Interviewer: The target is a DUF1508 domain-containing protein from Methylobacterium: MSDNETYPYTLEIIPPKAEGGSYQWAIRKHGKMAQRSDRNHHSEAKARENGMAQIEKLLAGVGDR

The starting antibody Fv is: VH: QLQLQESGPGLVKPSETLTLTCTVSGGSVSAPFTLWVWIRQPPGKGLEWIGHILGSSITIYNPSLKSRVTVSVDTSKNQFSLKLNSVAATDTALYYCARVPIIGDNRGRDIWGQGTLVTVSS VL: QSALTQPASVSGSPGQSITISCTGTSSDFGGYNFVSWYQQHPGKAPELMIYKVSTRPSGVSDRFSGSKSGNTASLTISGLQAEDEADYYCSSLAELLRLVFGGGTKLTVL

In silico complex, binder last:
């Protein structure tokens, strides 16, 4: 449970529906969809790493639209 | 054990640039979701945040000092530094470096260096 | 205005409980649970007493407790002792990851 430490953002990892597919992430702000990954990731770990790096930027006011 | 140590001159002349370095041991200056912070305390006064760097790349500064301040990281030496331009007598203070984690299992306490006194005098 | 508001001084007698308040704007707190309290004895560096609003680091007496309600954080010291006489500062991690300190409170033990 680290949602309070990244507040107001939460990260969701979206697994592929088919074998061999890619992982994506979604970021919610105050529980509402704010941003989704615009690239595919080979693994859950890579998607999580990329998504958490984006939250770091958003917390500092430097994130993409 | 994570430790921070400030280093730099104790005396700086007015209008010159103050440069301080904080050496980090027992942790990485590149750790994500970690603020590497400069704070100062003028004699007899309170604590003032100067600025910090998040991880090794994103800098955030006190607006009142932003025009004169640069914080940077040297990952090869595991250090972060403060540069304060055009110093004046009002910049005389104890200067502290600190690590402030903001997320994750590294929810350890804030860690401060012991501080170093910088006097601005001709 | 970038400082959190603390009373300039508070006092108490040995054995009593006292509370130091720390008030800011919603932006100063950012909806975060990142409030810290520092104790500073004369001539010494600040020492962390409470972080994440209410967490005590190892080695800090359970006489120290913290809380927050809305835009006001509080440090409570129970069983007041002479060595508690010091300056106390709150800090908050505000929106856009700005670090904000309170102006400090001098605690006198009578």
């Amino acid at each position: 449970m680290s949602d309070n430490e990244t507040y107001p953002y939460t990260l969701e990892i979206i697994p592929p529906k088919a074998e061999g597919g890619s992982y994506q992430w979604a970021i919610r702000k105050h529980g509402k969809m704010a941003q989704r990954s615009d690239r595919n990731h080979h693994s859950e770990a890579k998607a999580r790493e990329n998504g958490m790096a984006q939250i770091e930027k958003l917390l500092a006011g430097v994130g993409d639209r | 054990q994570l430790q921070l140590q400030e280093s730099g001159p104790g005396l700086v002349k007015p209008s010159e640039t103050l440069t301080l370095t904080c050496t980090v041991s027992g942790g990485s200056v590149s750790a994500p979701f970690t603020l590497w912070v400069w704070i100062r305390q003028p004699p007899g006064k309170g604590l003032e945040w100067i600025g910090h760097i998040l991880g090794s790349s994103i800098t955030i500064y006190n607006p009142s000092l932003k025009s004169r301040v640069t914080v940077s990281v040297d990952t090869s030496k595991n250090q972060f530094s403060l540069k304060l331009n055009s110093v004046a007598a009002t910049d005389t203070a104890l200067y502290y470096c600190a690590r402030v984690p903001i997320i994750g299992d590294n929810r350890g306490r804030d860690i401060w260096g012991q501080g170093t006194l910088v006097t601005v005098s001709s | 205005q970038s400082a959190l508001t603390q009373p300039a001084s508070v006092s108490g007698s040995p054995g009593q409980s006292i509370t130091i308040s720390c008030t800011g704007t919603s932006s100063d707190f950012g909806g975060y649970n990142f409030v810290s309290w520092y104790q500073q004895h004369p001539g010494k560096a600040p020492e962390l007493m409470i972080y994440k609003v209410s967490t005590r680091p190892s080695g800090v007496s359970d006489r120290f407790s913290g809380s927050k309600s809305g835009n006001t954080a509080s440090l409570t010291i129970s069983g007041l002792q002479a060595e508690d006489e010091a300056d106390y500062y709150c800090s908050s991690l505000a929106e856009l990851l700005r670090l904000v300190f309170g102006g400090g409170t001098k605690l006198t033990v009578l």

Designer: All structures and binding changes here are computed, reflecting how a prediction rates each variant's interface rather than any measurement.

Interviewer: With each chain numbered sequentially, and H: and L: marking the binder's heavy and light chains, what does H:P32A/H:F33W do?

Designer: It is expected to be a weaker binder than the start, our template. In CDR-H1, H:Pro32 only grazes target Glu56, while H:Phe33 lies against Met52, Ile55, Glu56 and Leu59 of the target helix and hydrogen-bonds to Glu56 through its backbone. The variant has no reliable pose. Tryptophan may be too bulky, but either replacement could be responsible.

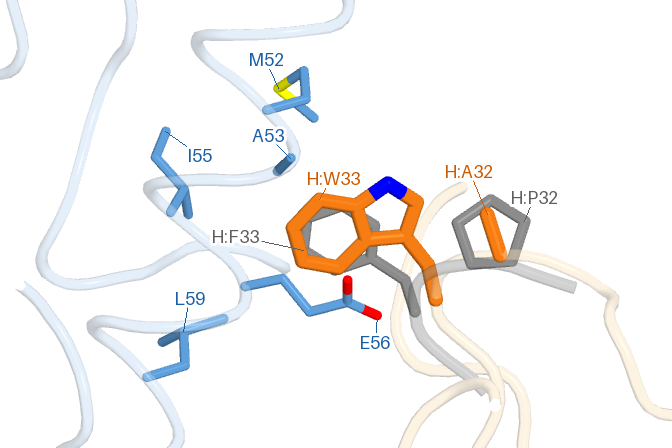
H:P32A/H:F33W beside target Met52, Ile55, Glu56 and Leu59, with old side chains gray, new ones orange and target residues blue. In every panel, a dashed line is a polar contact in that particular model; the description keeps to bonds found in a majority of the models.

Interviewer: What about L:L97P, in CDR-L3?

Designer: Weaker binding is expected. L:Leu97 rests on target Leu59 and Ala60, and with proline the complex cannot be placed confidently. Proline probably gives up hydrophobic reach and constrains the loop.

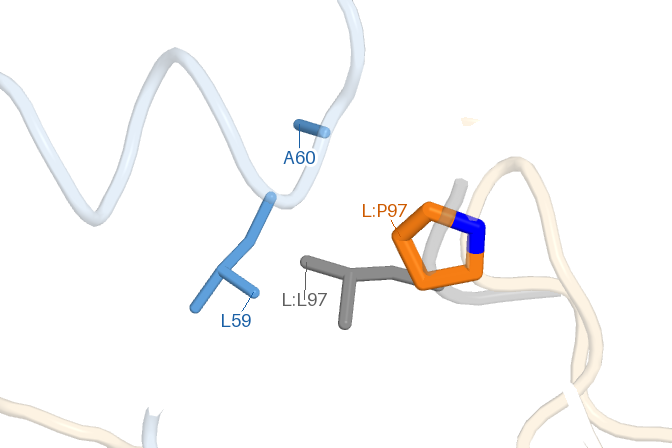
L:L97P beside target Leu59 and Ala60.

Interviewer: And H:P32S/L:G31D?

Designer: Predicted binding is about the same, so the template stays. H:Ser32 brushes target Glu56 as proline does. In CDR-L1, L:Gly31 skims target Tyr7, whereas aspartate sits against target His30, with no net benefit for the pair.

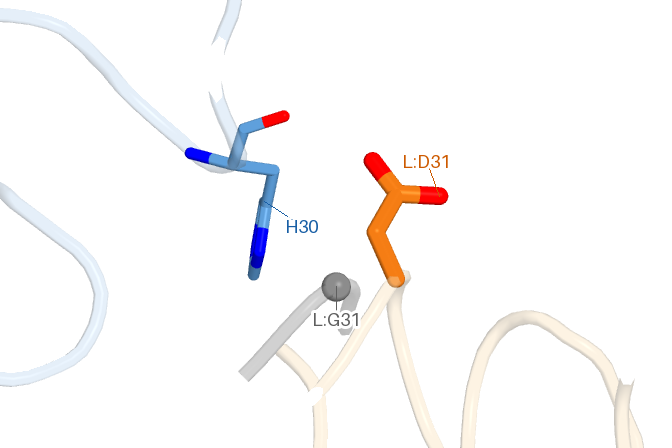
L:G31D beside target His30.

Interviewer: How does H:I102H/H:R107K fare in CDR-H3?

Designer: It is expected to be a weaker binder. H:Ile102 lightly touches target Glu5 and Leu59, and H:Arg107 has no consistent partner. The variant's placement is uncertain, so contacts cannot say which replacement matters.

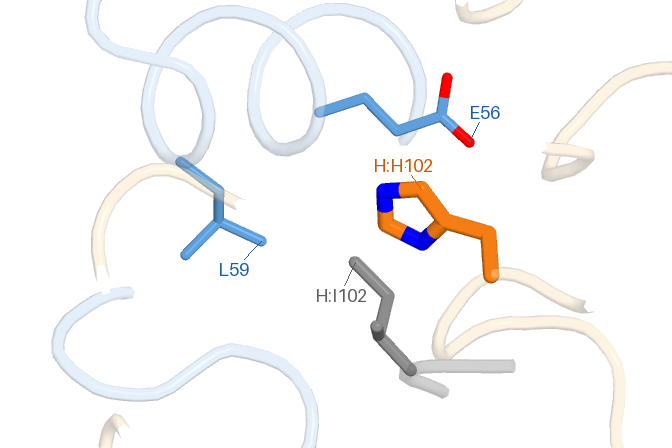
H:I102H near target Glu56 and Leu59.

Interviewer: What happens with L:L97W?

Designer: The prediction is a weaker binder. Leucine's fit against target Leu59 and Ala60 gives way to an unreliable pose. Taken with proline, this suggests that leucine's size and shape matter beyond simple hydrophobicity.

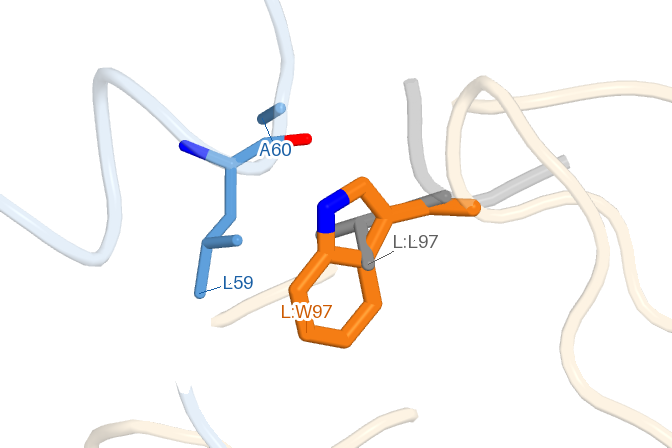
L:L97W beside target Leu59 and Ala60.

Interviewer: And L:Y32D, in CDR-L1?

Designer: Binding is expected to be essentially unchanged, and the template stands. L:Tyr32 leans on target Leu59, while aspartate finds no lasting contact. However, the pose shifts: H:Tyr61 meets target Arg65, L:Leu93 meets target Tyr7, and H:Ile102 forms a backbone-to-backbone hydrogen bond with that tyrosine. These gains may offset the loss.

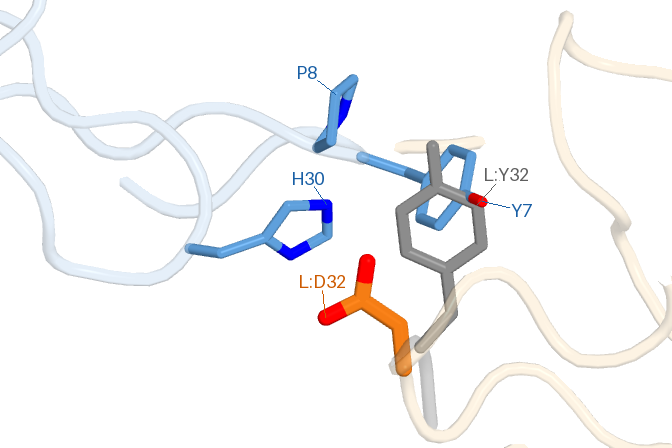
L:Y32D near target Tyr7, Pro8 and His30.

Interviewer: What does L:L96K do?

Designer: This variant is expected to be a stronger binder and becomes the template. In CDR-L3, L:Leu96 only skims target Leu59, Ala60 and Gly61. Lysine settles against Gly61, just past the helix, and the pose shifts. A helix's C-terminal end generally suits positive charge, which may contribute.

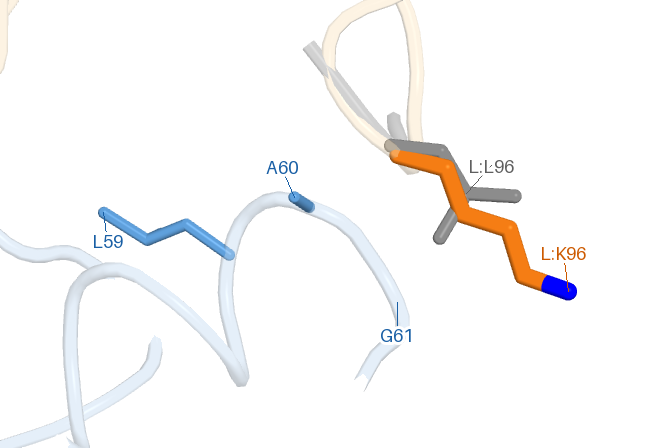
L:L96K beside target Leu59, Ala60 and Gly61.

Interviewer: How about H:L54R/L:L97Y?

Designer: A weaker binder is expected. H:Leu54, in CDR-H2, lies against target Glu56, and L:Leu97 covers target Leu59 and Ala60. With both replaced, no dependable pose emerges. Tyrosine may fit poorly, as tryptophan seems to, but arginine's effect cannot be separated out.

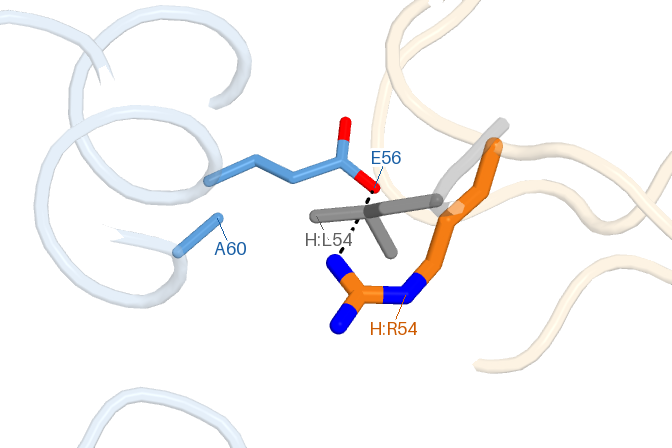
H:L54R near target Glu56 and Ala60.

Interviewer: And H:P32S/H:P101R?

Designer: It is expected to be a stronger binder, so both replacements join the template. The contacts don't explain why: H:Ser32 grazes target Glu56 just as proline does, and neither H:Pro101 nor H:Arg101, in CDR-H3, steadily touches the target. Neither replacement appears alone, so the credit belongs to the pair.

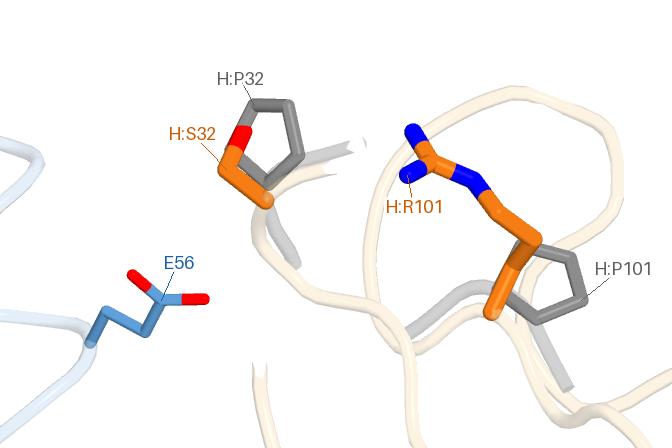
H:P32S/H:P101R with target Glu56.

Interviewer: What comes of H:G104N/L:K96R?

Designer: The expectation is a much weaker binder. L:Arg96 merely brushes target Leu59, Ala60 and Gly61, losing lysine's closer fit on Gly61. H:Gly104 skims target Glu5, and asparagine skims both Asn4 and Glu5. H:Ile58 gains contact with target Ala60, evidently too little to compensate. Losing lysine's fit or glycine's backbone freedom could each be costly.

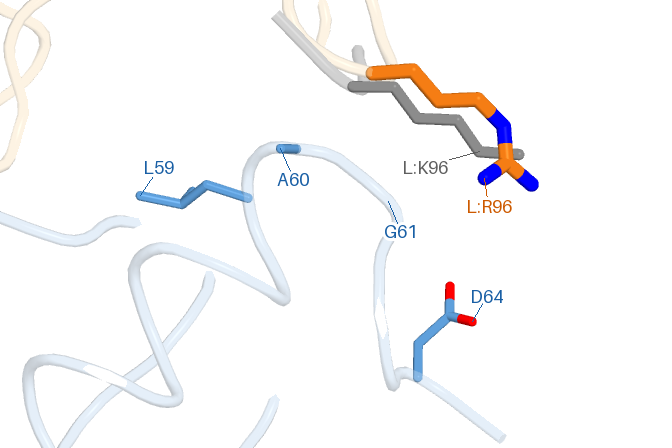
L:K96R near target Leu59, Ala60, Gly61 and Asp64.

Interviewer: What about H:I60Q/L:Y32E?

Designer: Predicted binding is weaker. In the template, H:Ile60 contacts target Ala60, and L:Tyr32 contacts target Tyr7 and Leu59. Glutamine instead hydrogen-bonds to the backbone of Ala60, a residue H:Ile58 now also reaches, while glutamate hardly meets Tyr7. Trading nonpolar surface for polar groups may hurt at either position.

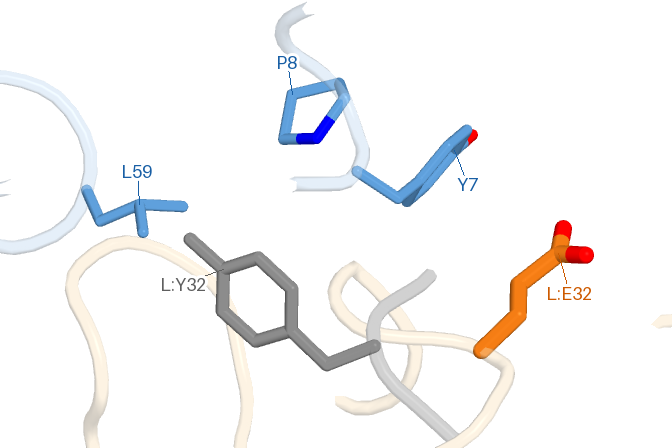
L:Y32E near target Tyr7, Pro8 and Leu59.

Interviewer: And H:L54A?

Designer: That is expected to be a weaker binder. Alanine scarcely reaches target Glu56, where leucine sits snugly. L:Lys96 also loses target Gly61, although H:Ile58 picks up target Ala60. Leucine's length probably matters, since even glutamate offers a nonpolar stem to rest on.

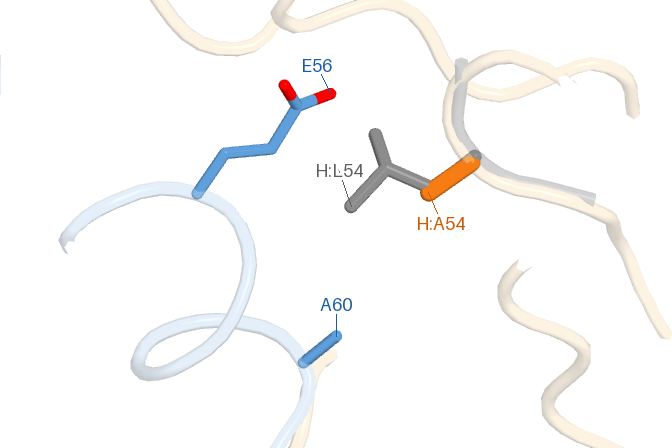
H:L54A near target Glu56 and Ala60.

Interviewer: How does H:T34Y fare?

Designer: A far weaker binder is expected. H:Thr34 has only glancing contact with target Glu56, yet tyrosine leaves the complex without a trustworthy pose. A large ring might crowd the loop carrying H:Phe33.

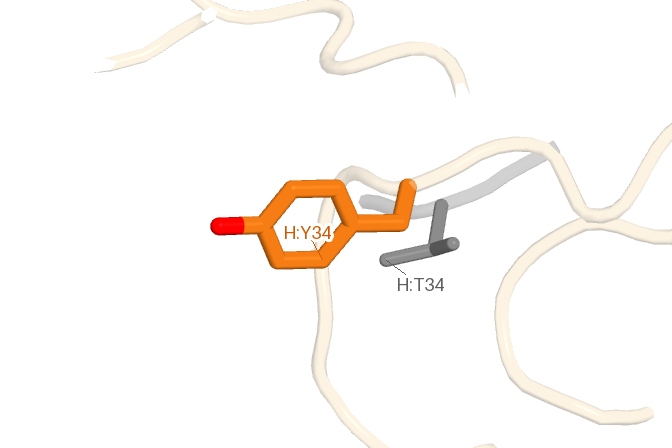
H:T34Y, with no target residue close enough to draw.

Interviewer: What does H:R109I do?

Designer: It is expected to be a much stronger binder and becomes the template. Neither side chain holds a target contact, but the rest of CDR-H3 engages more closely. H:Ile102 settles on target Leu59, while the H:Gly104 backbone and H:Arg107 both hydrogen-bond to the backbone of target Glu5. Meanwhile, H:Ile60 loses target Ala60 and L:Tyr32 loses target Leu59. The benefit seems indirect, perhaps through the loop's shape.

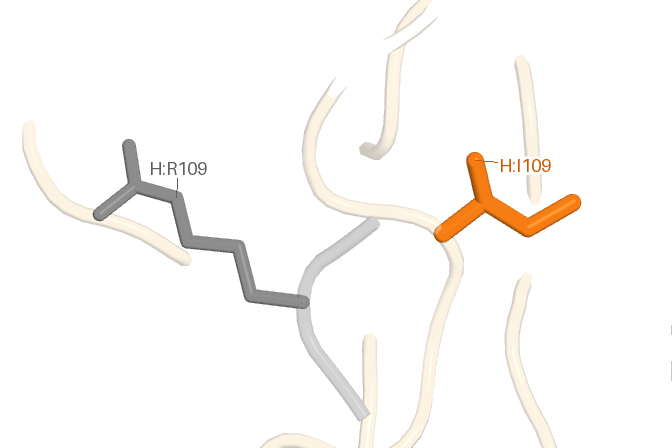
H:R109I, with no target residue close enough to draw.

Interviewer: And H:R107Y?

Designer: This variant is expected to be a far weaker binder. In the template, H:Arg107 hydrogen-bonds to the backbone of target Glu5 and Tyr7. Tyrosine only brushes the stretch from Asn4 to Tyr7, and the salt bridge between L:Glu95 and target Lys29 disappears. Arginine's reach and multiple hydrogen-bond donors probably suit this loop in a way a rigid ring cannot.

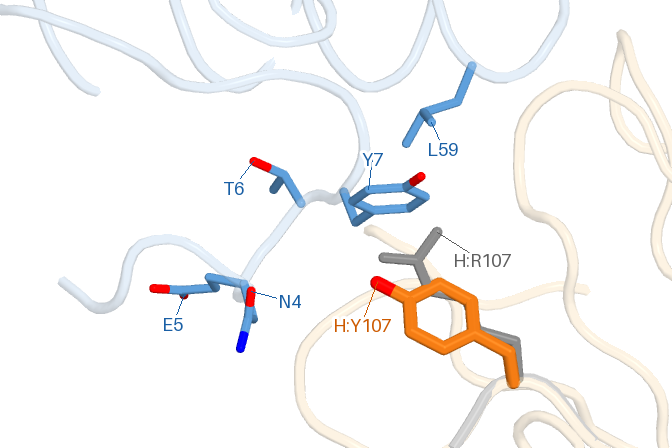
H:R107Y near target Asn4, Glu5, Thr6, Tyr7 and Leu59.

Interviewer: Which design ranks highest overall?

Designer: The template carrying H:P32S/H:P101R/H:R109I/L:L96K, which is expected to be a much stronger binder than the start: VH: QLQLQESGPGLVKPSETLTLTCTVSGGSVSASFTLWVWIRQPPGKGLEWIGHILGSSITIYNPSLKSRVTVSVDTSKNQFSLKLNSVAATDTALYYCARVRIIGDNRGIDIWGQGTLVTVSS VL: QSALTQPASVSGSPGQSITISCTGTSSDFGGYNFVSWYQQHPGKAPELMIYKVSTRPSGVSDRFSGSKSGNTASLTISGLQAEDEADYYCSSLAEKLRLVFGGGTKLTVL

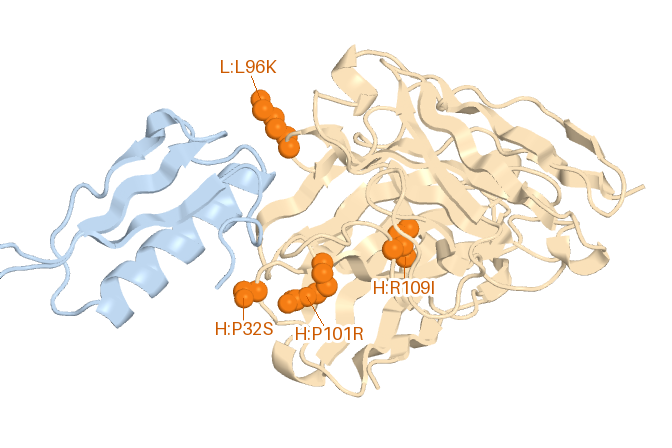
The whole final complex, with the target pale blue, the binder pale orange and side chains that differ from the start as orange spheres.

Interviewer: What does this target want from a binder?

Designer: The predictions favor well-fitted hydrophobic side chains along its helix: H:Phe33 across Met52, Ile55, Glu56 and Leu59, H:Leu54 on Glu56, H:Ile58 on Lys57, H:Ile102 on Leu59, and L:Leu97 on Leu59 and Ala60. Against target Gly61, they prefer L:Lys96 to leucine.

Along the target's N-terminal loop, they favor backbone hydrogen bonds from small H:Gly104 and long, polar H:Arg107. H:Ile103 rests on target Glu5 and Thr6, and the aromatic L:Tyr32 and L:Phe34 meet target Tyr7, although the starting design tolerates L:Y32D. Acidic L:Glu95 pairs with target Lys29. Positions with little or no contact count too, with H:Ile109 and the H:Ser32/H:Arg101 pair preferred.

The predictions disfavor proline or tryptophan in place of L:Leu97, shortening H:Leu54 to alanine, and especially H:T34Y, H:R107Y and the combination H:G104N/L:K96R.